The target was a DUF1508 domain-containing protein from Kordia sp. SMS9, and the sequence used may represent a single domain of it. The binding site combined a strand near the N-terminus with the face of a neighbouring helix, and the binder was a nanobody of 122 residues.

Target sequence: MDEFRFRLLDTSGTVILSSSKHYVSEALAFAALQNAVHHYLHTTNGIDIKESSNGKWYFNVVDGQHNIVARRIEYFETQVLCQAEIDRVRTILETN

Starting nanobody: DVQLVESGGGSVQAGGSLRLSCAASGRTSSILSVAWFRQAPGKEREFVVAIRWSDGSASYADSVKGRFTISVDNAKDTVYLQMNSLKPEDTAVYYCAAEVVLPRGGIFRDYWGLGTQVTVSS

Computed backbone of the complex, before any changes:
Amino acid sequence: MDEFRFRLLDTSGTVILSSSKHYVSEALAFAALQNAVHHYLHTTNGIDIKESSNGKWYFNVVDGQHNIVARRIEYFETQVLCQAEIDRVRTILETN
Amino acid sequence: DVQLVESGGGSVQAGGSLRLSCAASGRTSSILSVAWFRQAPGKEREFVVAIRWSDGSASYADSVKGRFTISVDNAKDTVYLQMNSLKPEDTAVYYCAAEVVLPRGGIFRDYWGLGTQVTVSS
């Protein structure tokens, strides 16, 4: 089955975020990307910082109904490091 | 578009080996990564291994680490999965999938092969 998704990349081409779901069309994936970039990533409630069972940290991008729309793939050793990555992602989006 | 054709499946006794191939054609320069998934009857499809097209870095599911090895031959646009020390629980249809970057930035599409059967008897 052919499936579409969105990913956010940094300037070096490294994946920052990936959509949590696949979409039936390119247009739907693009609309979801635009929502994540222009809405959810700019709000406190759009970021959900989590601790894994291994004691590592990650974050999800969530919509107003708390559904996960995108996720940071990499885990961080501490909550402070995870927050620093969130801040870095927001800075990248503001300068672009 | 990208097309993927798997080959190399078959039947072997436990402890045996098989080598799967995934031949890619079409817009292969836009492939970001290739992965193998498998699905046994009555089970959900599960991740086996992925390889990044550009640098060959690989990530394996824990259940296959040390037994399976993935490689890419960019000259032939083909990915290989060497499966050693096969177990009956490895019995499944194996699918290759390619993640392809689309011209509209930030959007990707998955392309799937039709699958190849691997059967491991005890």

All structures were computer models, and every effect on binding was predicted from them rather than measured. Residues are numbered sequentially along each chain, without an antibody numbering scheme.

The starting nanobody engaged the target mainly through CDR3. Its Gly106, Phe108 and Asp110 formed backbone hydrogen bonds with target Arg7, Arg5 and Glu3, respectively, in the manner of paired strands. Binder Leu102, Arg104 and Ile107 reached the helix, while Glu99 and Arg109 met residues of the strand. Each mutant was compared with the reference, the best design up to that point, beginning with the starting nanobody.

Arg104His replaced a CDR3 arginine that formed a salt bridge with target Glu26 and rested against Phe30. The modelled interaction became weaker, and the change was dropped. The mutant could not be placed reliably on the target, leaving the cause uncertain; a short, rigid imidazole may have suited this spot beside the helix less well than a flexible chain.

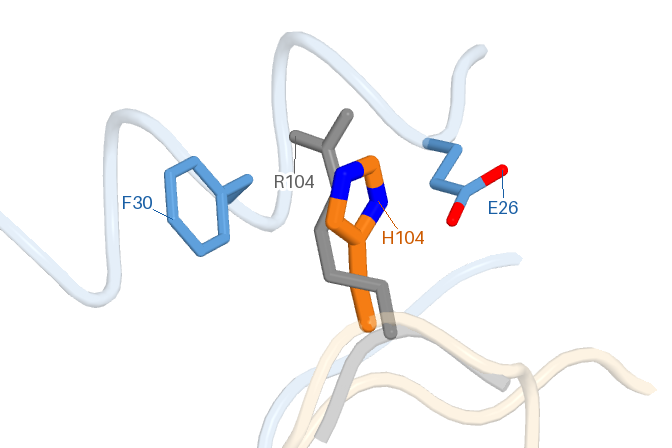
Arg104His beside target Glu26 and Phe30, with the old side chain in gray, the new one in orange and target residues in blue. The close-ups each come from a single predicted structure, whose polar contacts are dashed; the discussion ignores those that don't recur across predictions.

Ile107His+Asp110Lys altered two CDR3 residues. Ile107 lay among target Phe6, Ala29, Phe30 and Leu33, and Asp110 hydrogen-bonded to target His22 as well as to the Glu3 backbone. Together the changes made the modelled interaction far weaker. No dependable binding geometry emerged. A polar ring in a hydrophobic patch or the charge reversal at 110 could have been responsible, but the pair did not distinguish them.

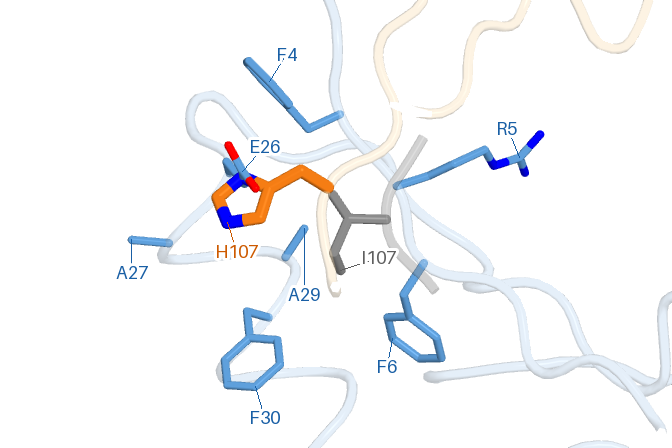
Ile107His, overlaid on the reference pose, near target Phe6, Ala29 and Phe30.

Leu32Phe changed a CDR1 residue that had no persistent contact with the target. The modelled interaction grew far stronger, and this mutant became the reference. Phe32 lay against target Leu9 and Val15, and Arg52 in the binder's CDR2 gained a hydrogen bond to the backbone of target Gly13. The larger ring probably reached a hydrophobic surface that leucine had missed, extending the interface beyond CDR3.

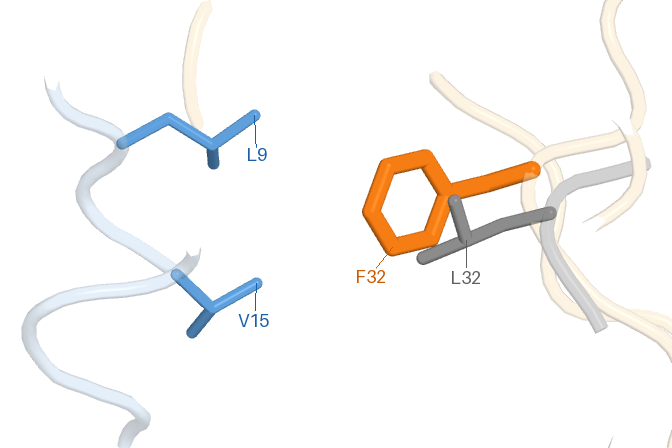
Leu32Phe with target Leu9 and Val15.

Phe32Asp put a small, acidic side chain in place of the ring touching target Leu9 and Val15. This weakened the modelled interaction, so Phe32 stayed. Aspartate made no lasting contact, and the bond from binder Arg52 to target Gly13 disappeared. A short carboxylate was presumably a poor partner for these aliphatic residues.

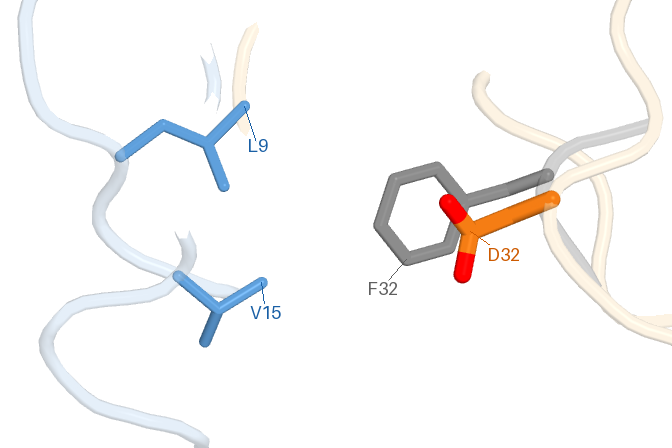
Phe32Asp with target Leu9 and Val15.

Phe108Tyr added a hydroxyl to a CDR3 residue that, in the current reference, touched target Arg7 and Leu9 and paired with the Arg5 backbone. The result was a stronger modelled interaction, and Tyr108 was carried forward with Phe32. Tyrosine kept the backbone bond and the Arg7 contact but lost Leu9. Its more polar ring may have suited the neighbourhood of a charged arginine, although no new hydrogen bond appeared to explain the gain.

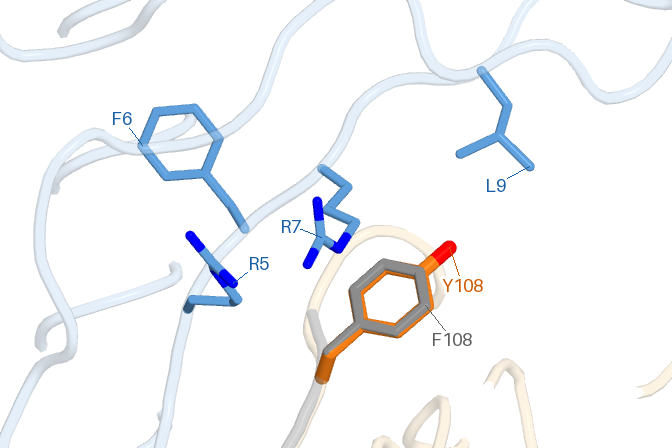
Phe108Tyr alongside target Arg5, Phe6, Arg7 and Leu9.

Glu99Val+Arg109Met removed two charges from CDR3. Glu99 had lain against target Arg7 in a salt bridge, while Arg109 had touched target Glu3 and Phe4 and formed a salt bridge with Glu3. The modelled interaction was much weaker, and neither change was kept. The mutant's position on the target was uncertain. Lost charge complementarity along the strand was a likely cause, though the share of each change remained unknown.

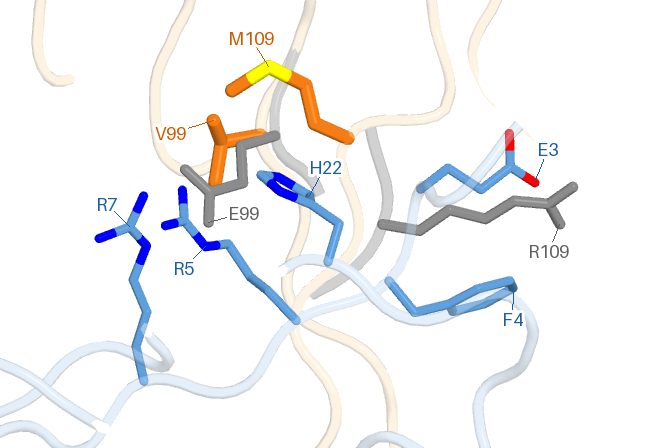
Glu99Val+Arg109Met, superimposed on the reference pose, near target Glu3, Phe4 and Arg7.

Asp110Ser shortened and neutralized the residue bonded to target His22 and the Glu3 backbone. The modelled interaction was essentially unchanged, and the reference retained aspartate. Serine preserved the backbone bond but lost the bond to His22, and binder Glu99 no longer packed against target Arg7. This suggested that the main chain at position 110 mattered more than its carboxylate.

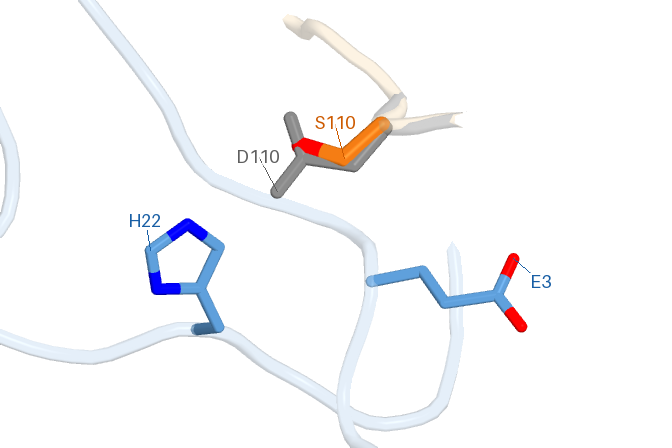
Asp110Ser with target Glu3 and His22.

Leu102Asp+Ile107Phe changed two hydrophobic CDR3 residues. Leu102 had contacted target Phe4 and Glu26, and Ile107 had occupied the patch between target Phe6 and the helix. A far weaker modelled interaction followed, with no reliable arrangement of the complex. Aspartate may have been repelled by Glu26, and phenylalanine may have crowded the patch; either could have accounted for the loss.

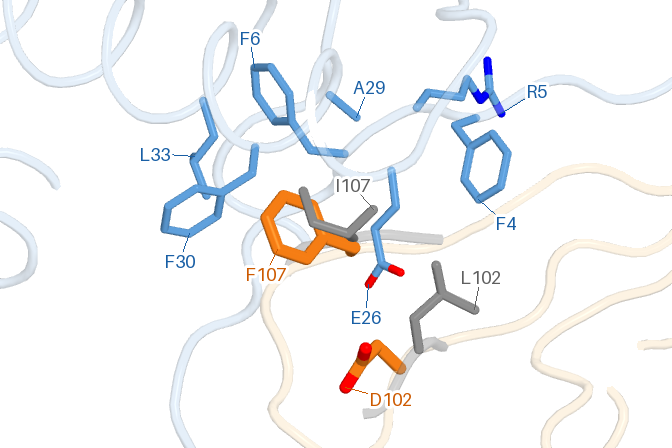
Leu102Asp+Ile107Phe among target Phe4, Phe6, Glu26, Ala29, Phe30 and Leu33.

Arg104Lys exchanged one long, basic side chain for another. In this reference, Arg104 leaned on target Phe30 without its earlier salt bridge to Glu26. The modelled interaction stayed about the same, so the change was not adopted. Lysine also touched Phe30, suggesting that the guanidinium group offered nothing special here.

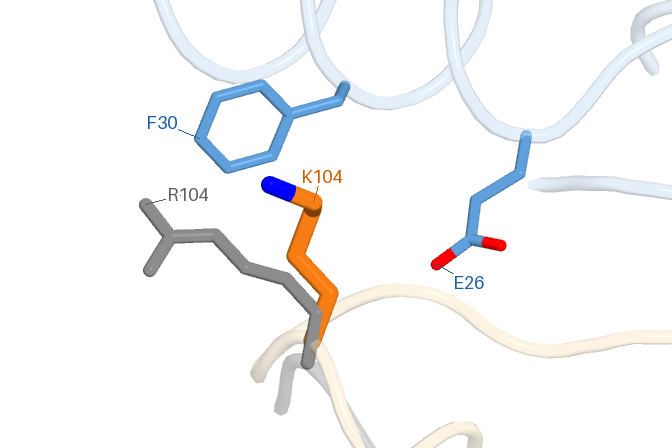
Arg104Lys beside target Glu26 and Phe30.

Ile107Ser placed a small, polar residue where isoleucine met target Phe6, Ala29, Phe30 and Leu33. This change alone made the modelled interaction far weaker. Serine only grazed target Arg5, Phe6, Glu26, Ala29 and Phe30, and did not reach Leu33. It probably left the hydrophobic patch underfilled, marking the isoleucine side chain as an anchor.

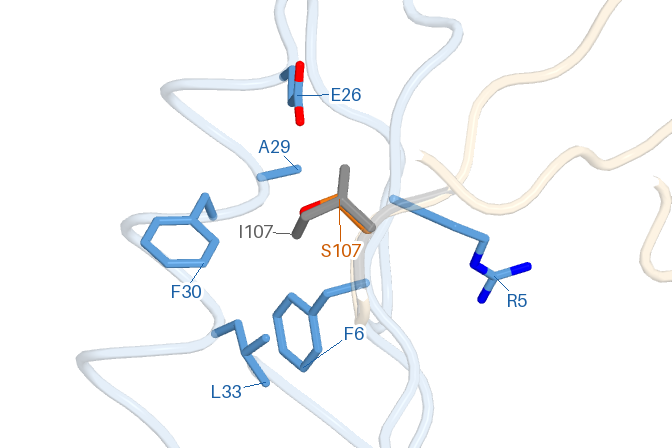
Ile107Ser among target Arg5, Phe6, Glu26, Ala29, Phe30 and Leu33.

Phe32Met+Ile107Phe replaced the CDR1 ring, which now touched only target Val15, and the isoleucine seated against target Phe6 and the helix. The modelled interaction weakened greatly, and the new contacts could not be established. Both mutants carrying Phe107 had thus fared poorly, consistent with a ring fitting badly there, but each included a second change that could have contributed.

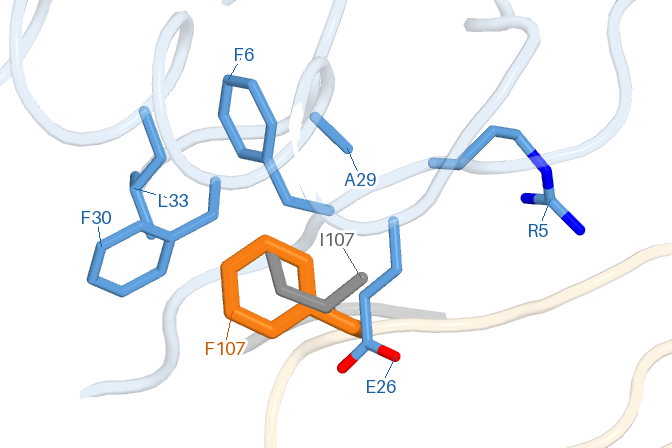
Ile107Phe near target Phe6, Ala29, Phe30 and Leu33.

Arg109Tyr substituted a neutral aromatic residue for the arginine that lay along target Glu3 and Phe4 and paired with the charge of Glu3. The modelled interaction became far weaker, and arginine was retained. Although the mutant had no well-defined placement, tyrosine could not have supplied the salt bridge. Position 109 therefore appeared to need the charge of arginine, its flexible reach, or both.

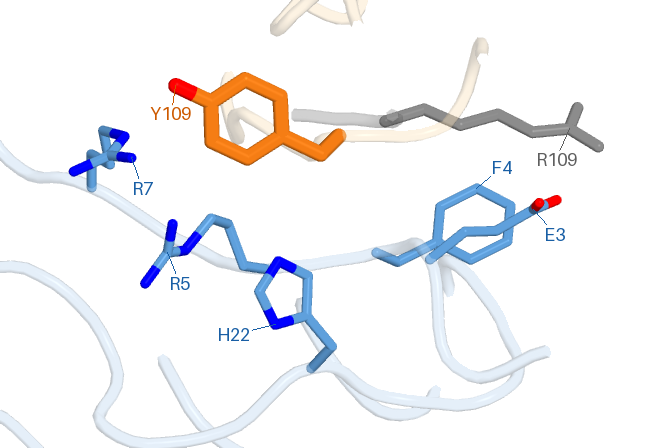
Arg109Tyr, overlaid on the reference pose, near target Glu3, Phe4 and His22.

Tyr108Asp removed the ring resting on target Arg7, at a position whose backbone bonded to target Arg5. The outcome was a much weaker modelled interaction, without a trustworthy structure for the complex. An acid might seem a natural partner for nearby arginines, but the short aspartate probably could not replace the broad packing surface of a ring.

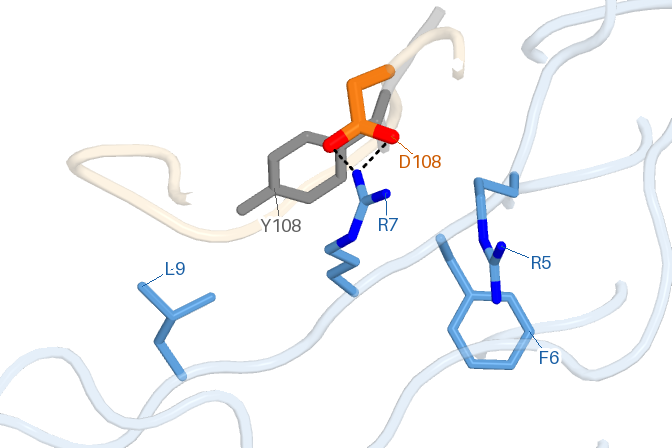
Tyr108Asp alongside target Arg5, Phe6, Arg7 and Leu9.

Tyr108Trp enlarged that same ring on target Arg7. The modelled interaction was far weaker, and tyrosine stayed. Tryptophan kept the Arg5 backbone bond, touched target Arg7 and Leu9, and added a hydrogen bond to the Arg7 backbone; binder Glu99 and Asp110 also gained salt bridges with target Arg5. However, binder Phe32 lost its packing against target Val15, as did Glu99 against Arg7. The bulky indole may have shifted its neighbours, but the contacts did not readily explain so large a loss.

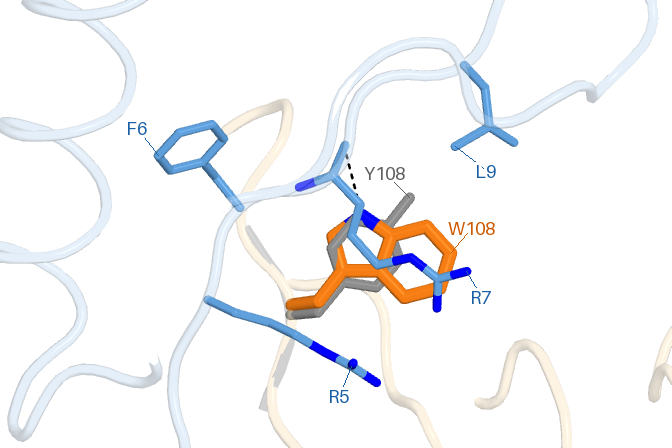
Tyr108Trp alongside target Arg5, Phe6, Arg7 and Leu9.

Tyr108Phe+Asp110Ser took the hydroxyl from the ring on target Arg7 and the carboxylate from the partner of target His22. The pair weakened the modelled interaction. Both backbone bonds survived and binder Phe108 and Phe32 regained contact with target Leu9, while the His22 bond was lost. Because Asp110Ser alone had been neutral and tyrosine had already outperformed phenylalanine, the reversion at 108 was the likelier cause.

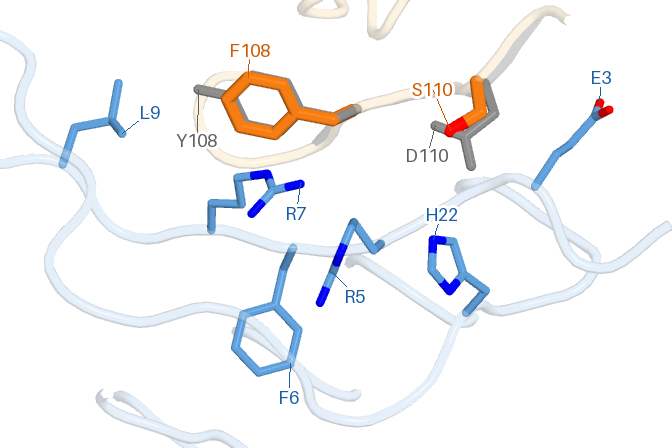
Tyr108Phe+Asp110Ser with target Glu3, Arg5, Arg7, Leu9 and His22.

Ile107Pro+Tyr108Gln changed adjacent residues, one filling the patch beside target Phe6 and the other lying on target Arg7 and bonding to the Arg5 backbone. The modelled interaction became much weaker, and no convincing binding mode was found. Proline may have distorted the paired backbone, and glutamine lacked an aromatic face, but their effects could not be separated.

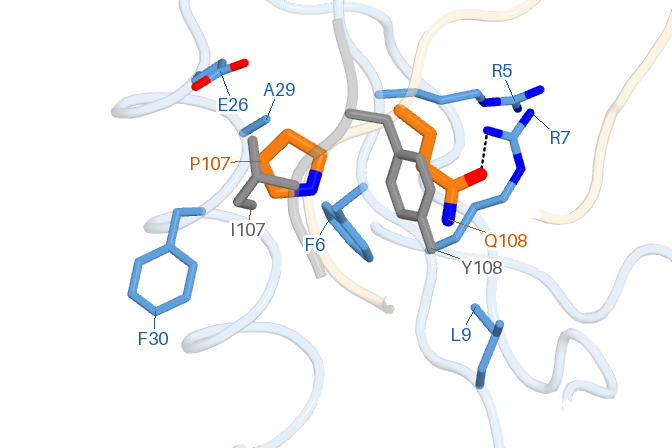
Ile107Pro+Tyr108Gln near target Arg5, Phe6, Arg7, Ala29 and Phe30.

Glu99Tyr+Ile107Trp introduced large aromatic residues in place of the salt-bridge partner of target Arg7 and the isoleucine packed between target Phe6 and the helix. This left the modelled interaction far weaker, and the reference stood. The mutant's contacts could not be assigned with confidence. Loss of the charge pair and overfilling of the hydrophobic patch were both plausible causes.

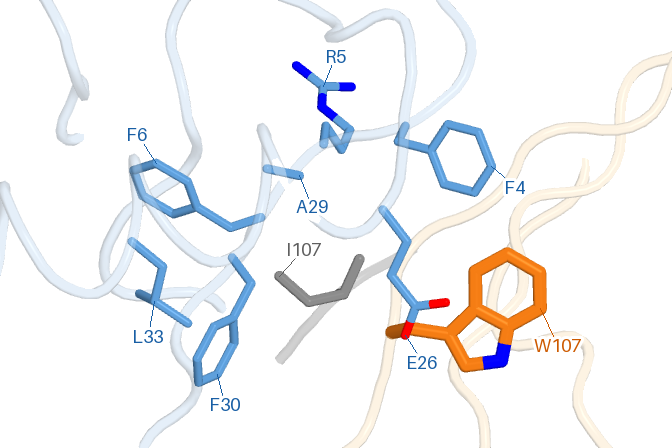
Ile107Trp, superimposed on the reference pose, near target Phe6, Ala29, Phe30 and Leu33.

Arg104Gly+Gly106Arg in effect moved an arginine two places along CDR3. Arg104 had touched target Phe30, whereas Gly106 had offered only a backbone bond to target Arg7. The modelled interaction became stronger, and both changes entered the reference. Gly104 made no stable contact, but Arg106 kept the backbone bond and lay against target Leu8 and Leu33, while binder Ile107 gained contact with target Phe4. The aliphatic stem of the new arginine probably covered more hydrophobic surface, and glycine may have let the loop adjust. Neither change was tested alone, so the gain belonged to the pair.

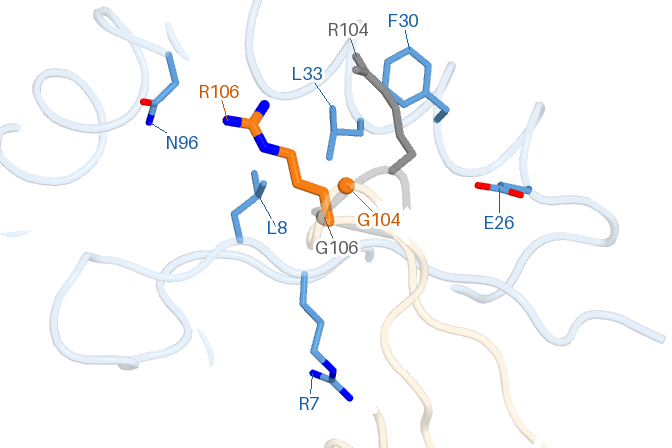
Arg104Gly+Gly106Arg with target Arg7, Leu8, Glu26, Phe30 and Leu33.

The best design overall carried Leu32Phe+Arg104Gly+Gly106Arg+Phe108Tyr. Its interface was predicted with confidence, and its modelled interaction was far stronger than that of the starting nanobody.

Final nanobody: DVQLVESGGGSVQAGGSLRLSCAASGRTSSIFSVAWFRQAPGKEREFVVAIRWSDGSASYADSVKGRFTISVDNAKDTVYLQMNSLKPEDTAVYYCAAEVVLPGGRIYRDYWGLGTQVTVSS

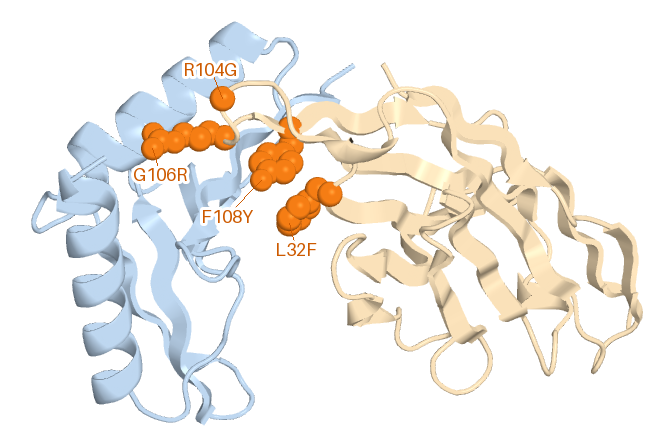
The final complex, with the target in pale blue, the binder in pale orange and the side chains that differ from the start as orange spheres.

Against this target, the predictions favored a CDR3 whose backbone at positions 106, 108 and 110 paired with the target strand from Glu3 to Arg7. They preferred a medium-sized, branched hydrophobic residue, isoleucine, at 107 for the patch around target Phe6, Ala29 and Phe30, with binder Leu102 nearby on target Phe4. Tyrosine was the best residue tried at 108, and binder Glu99 and Arg109 complemented the charges of target Arg7 and Glu3. Arginine at 106 was favored together with glycine at 104, while position 110 tolerated serine. In CDR1, phenylalanine at 32 gave the largest predicted gain. Its own packing was no longer evident in the final model, but the accompanying bond from binder Arg52 to target Gly13 persisted.

The predictions argued against a small polar residue at 107, aspartate at 32 or 108, tryptophan at 108, tyrosine at 109 and histidine at 104. Aromatic residues or proline at 107, aspartate at 102 and removal of the charge at 99 were also disfavored, although these were seen only alongside other changes. Extra contacts alone did not ensure a stronger modelled interaction; the favored designs preserved the strand pairing, the hydrophobic anchor and the flanking charge pairs while adjusting the residues around them.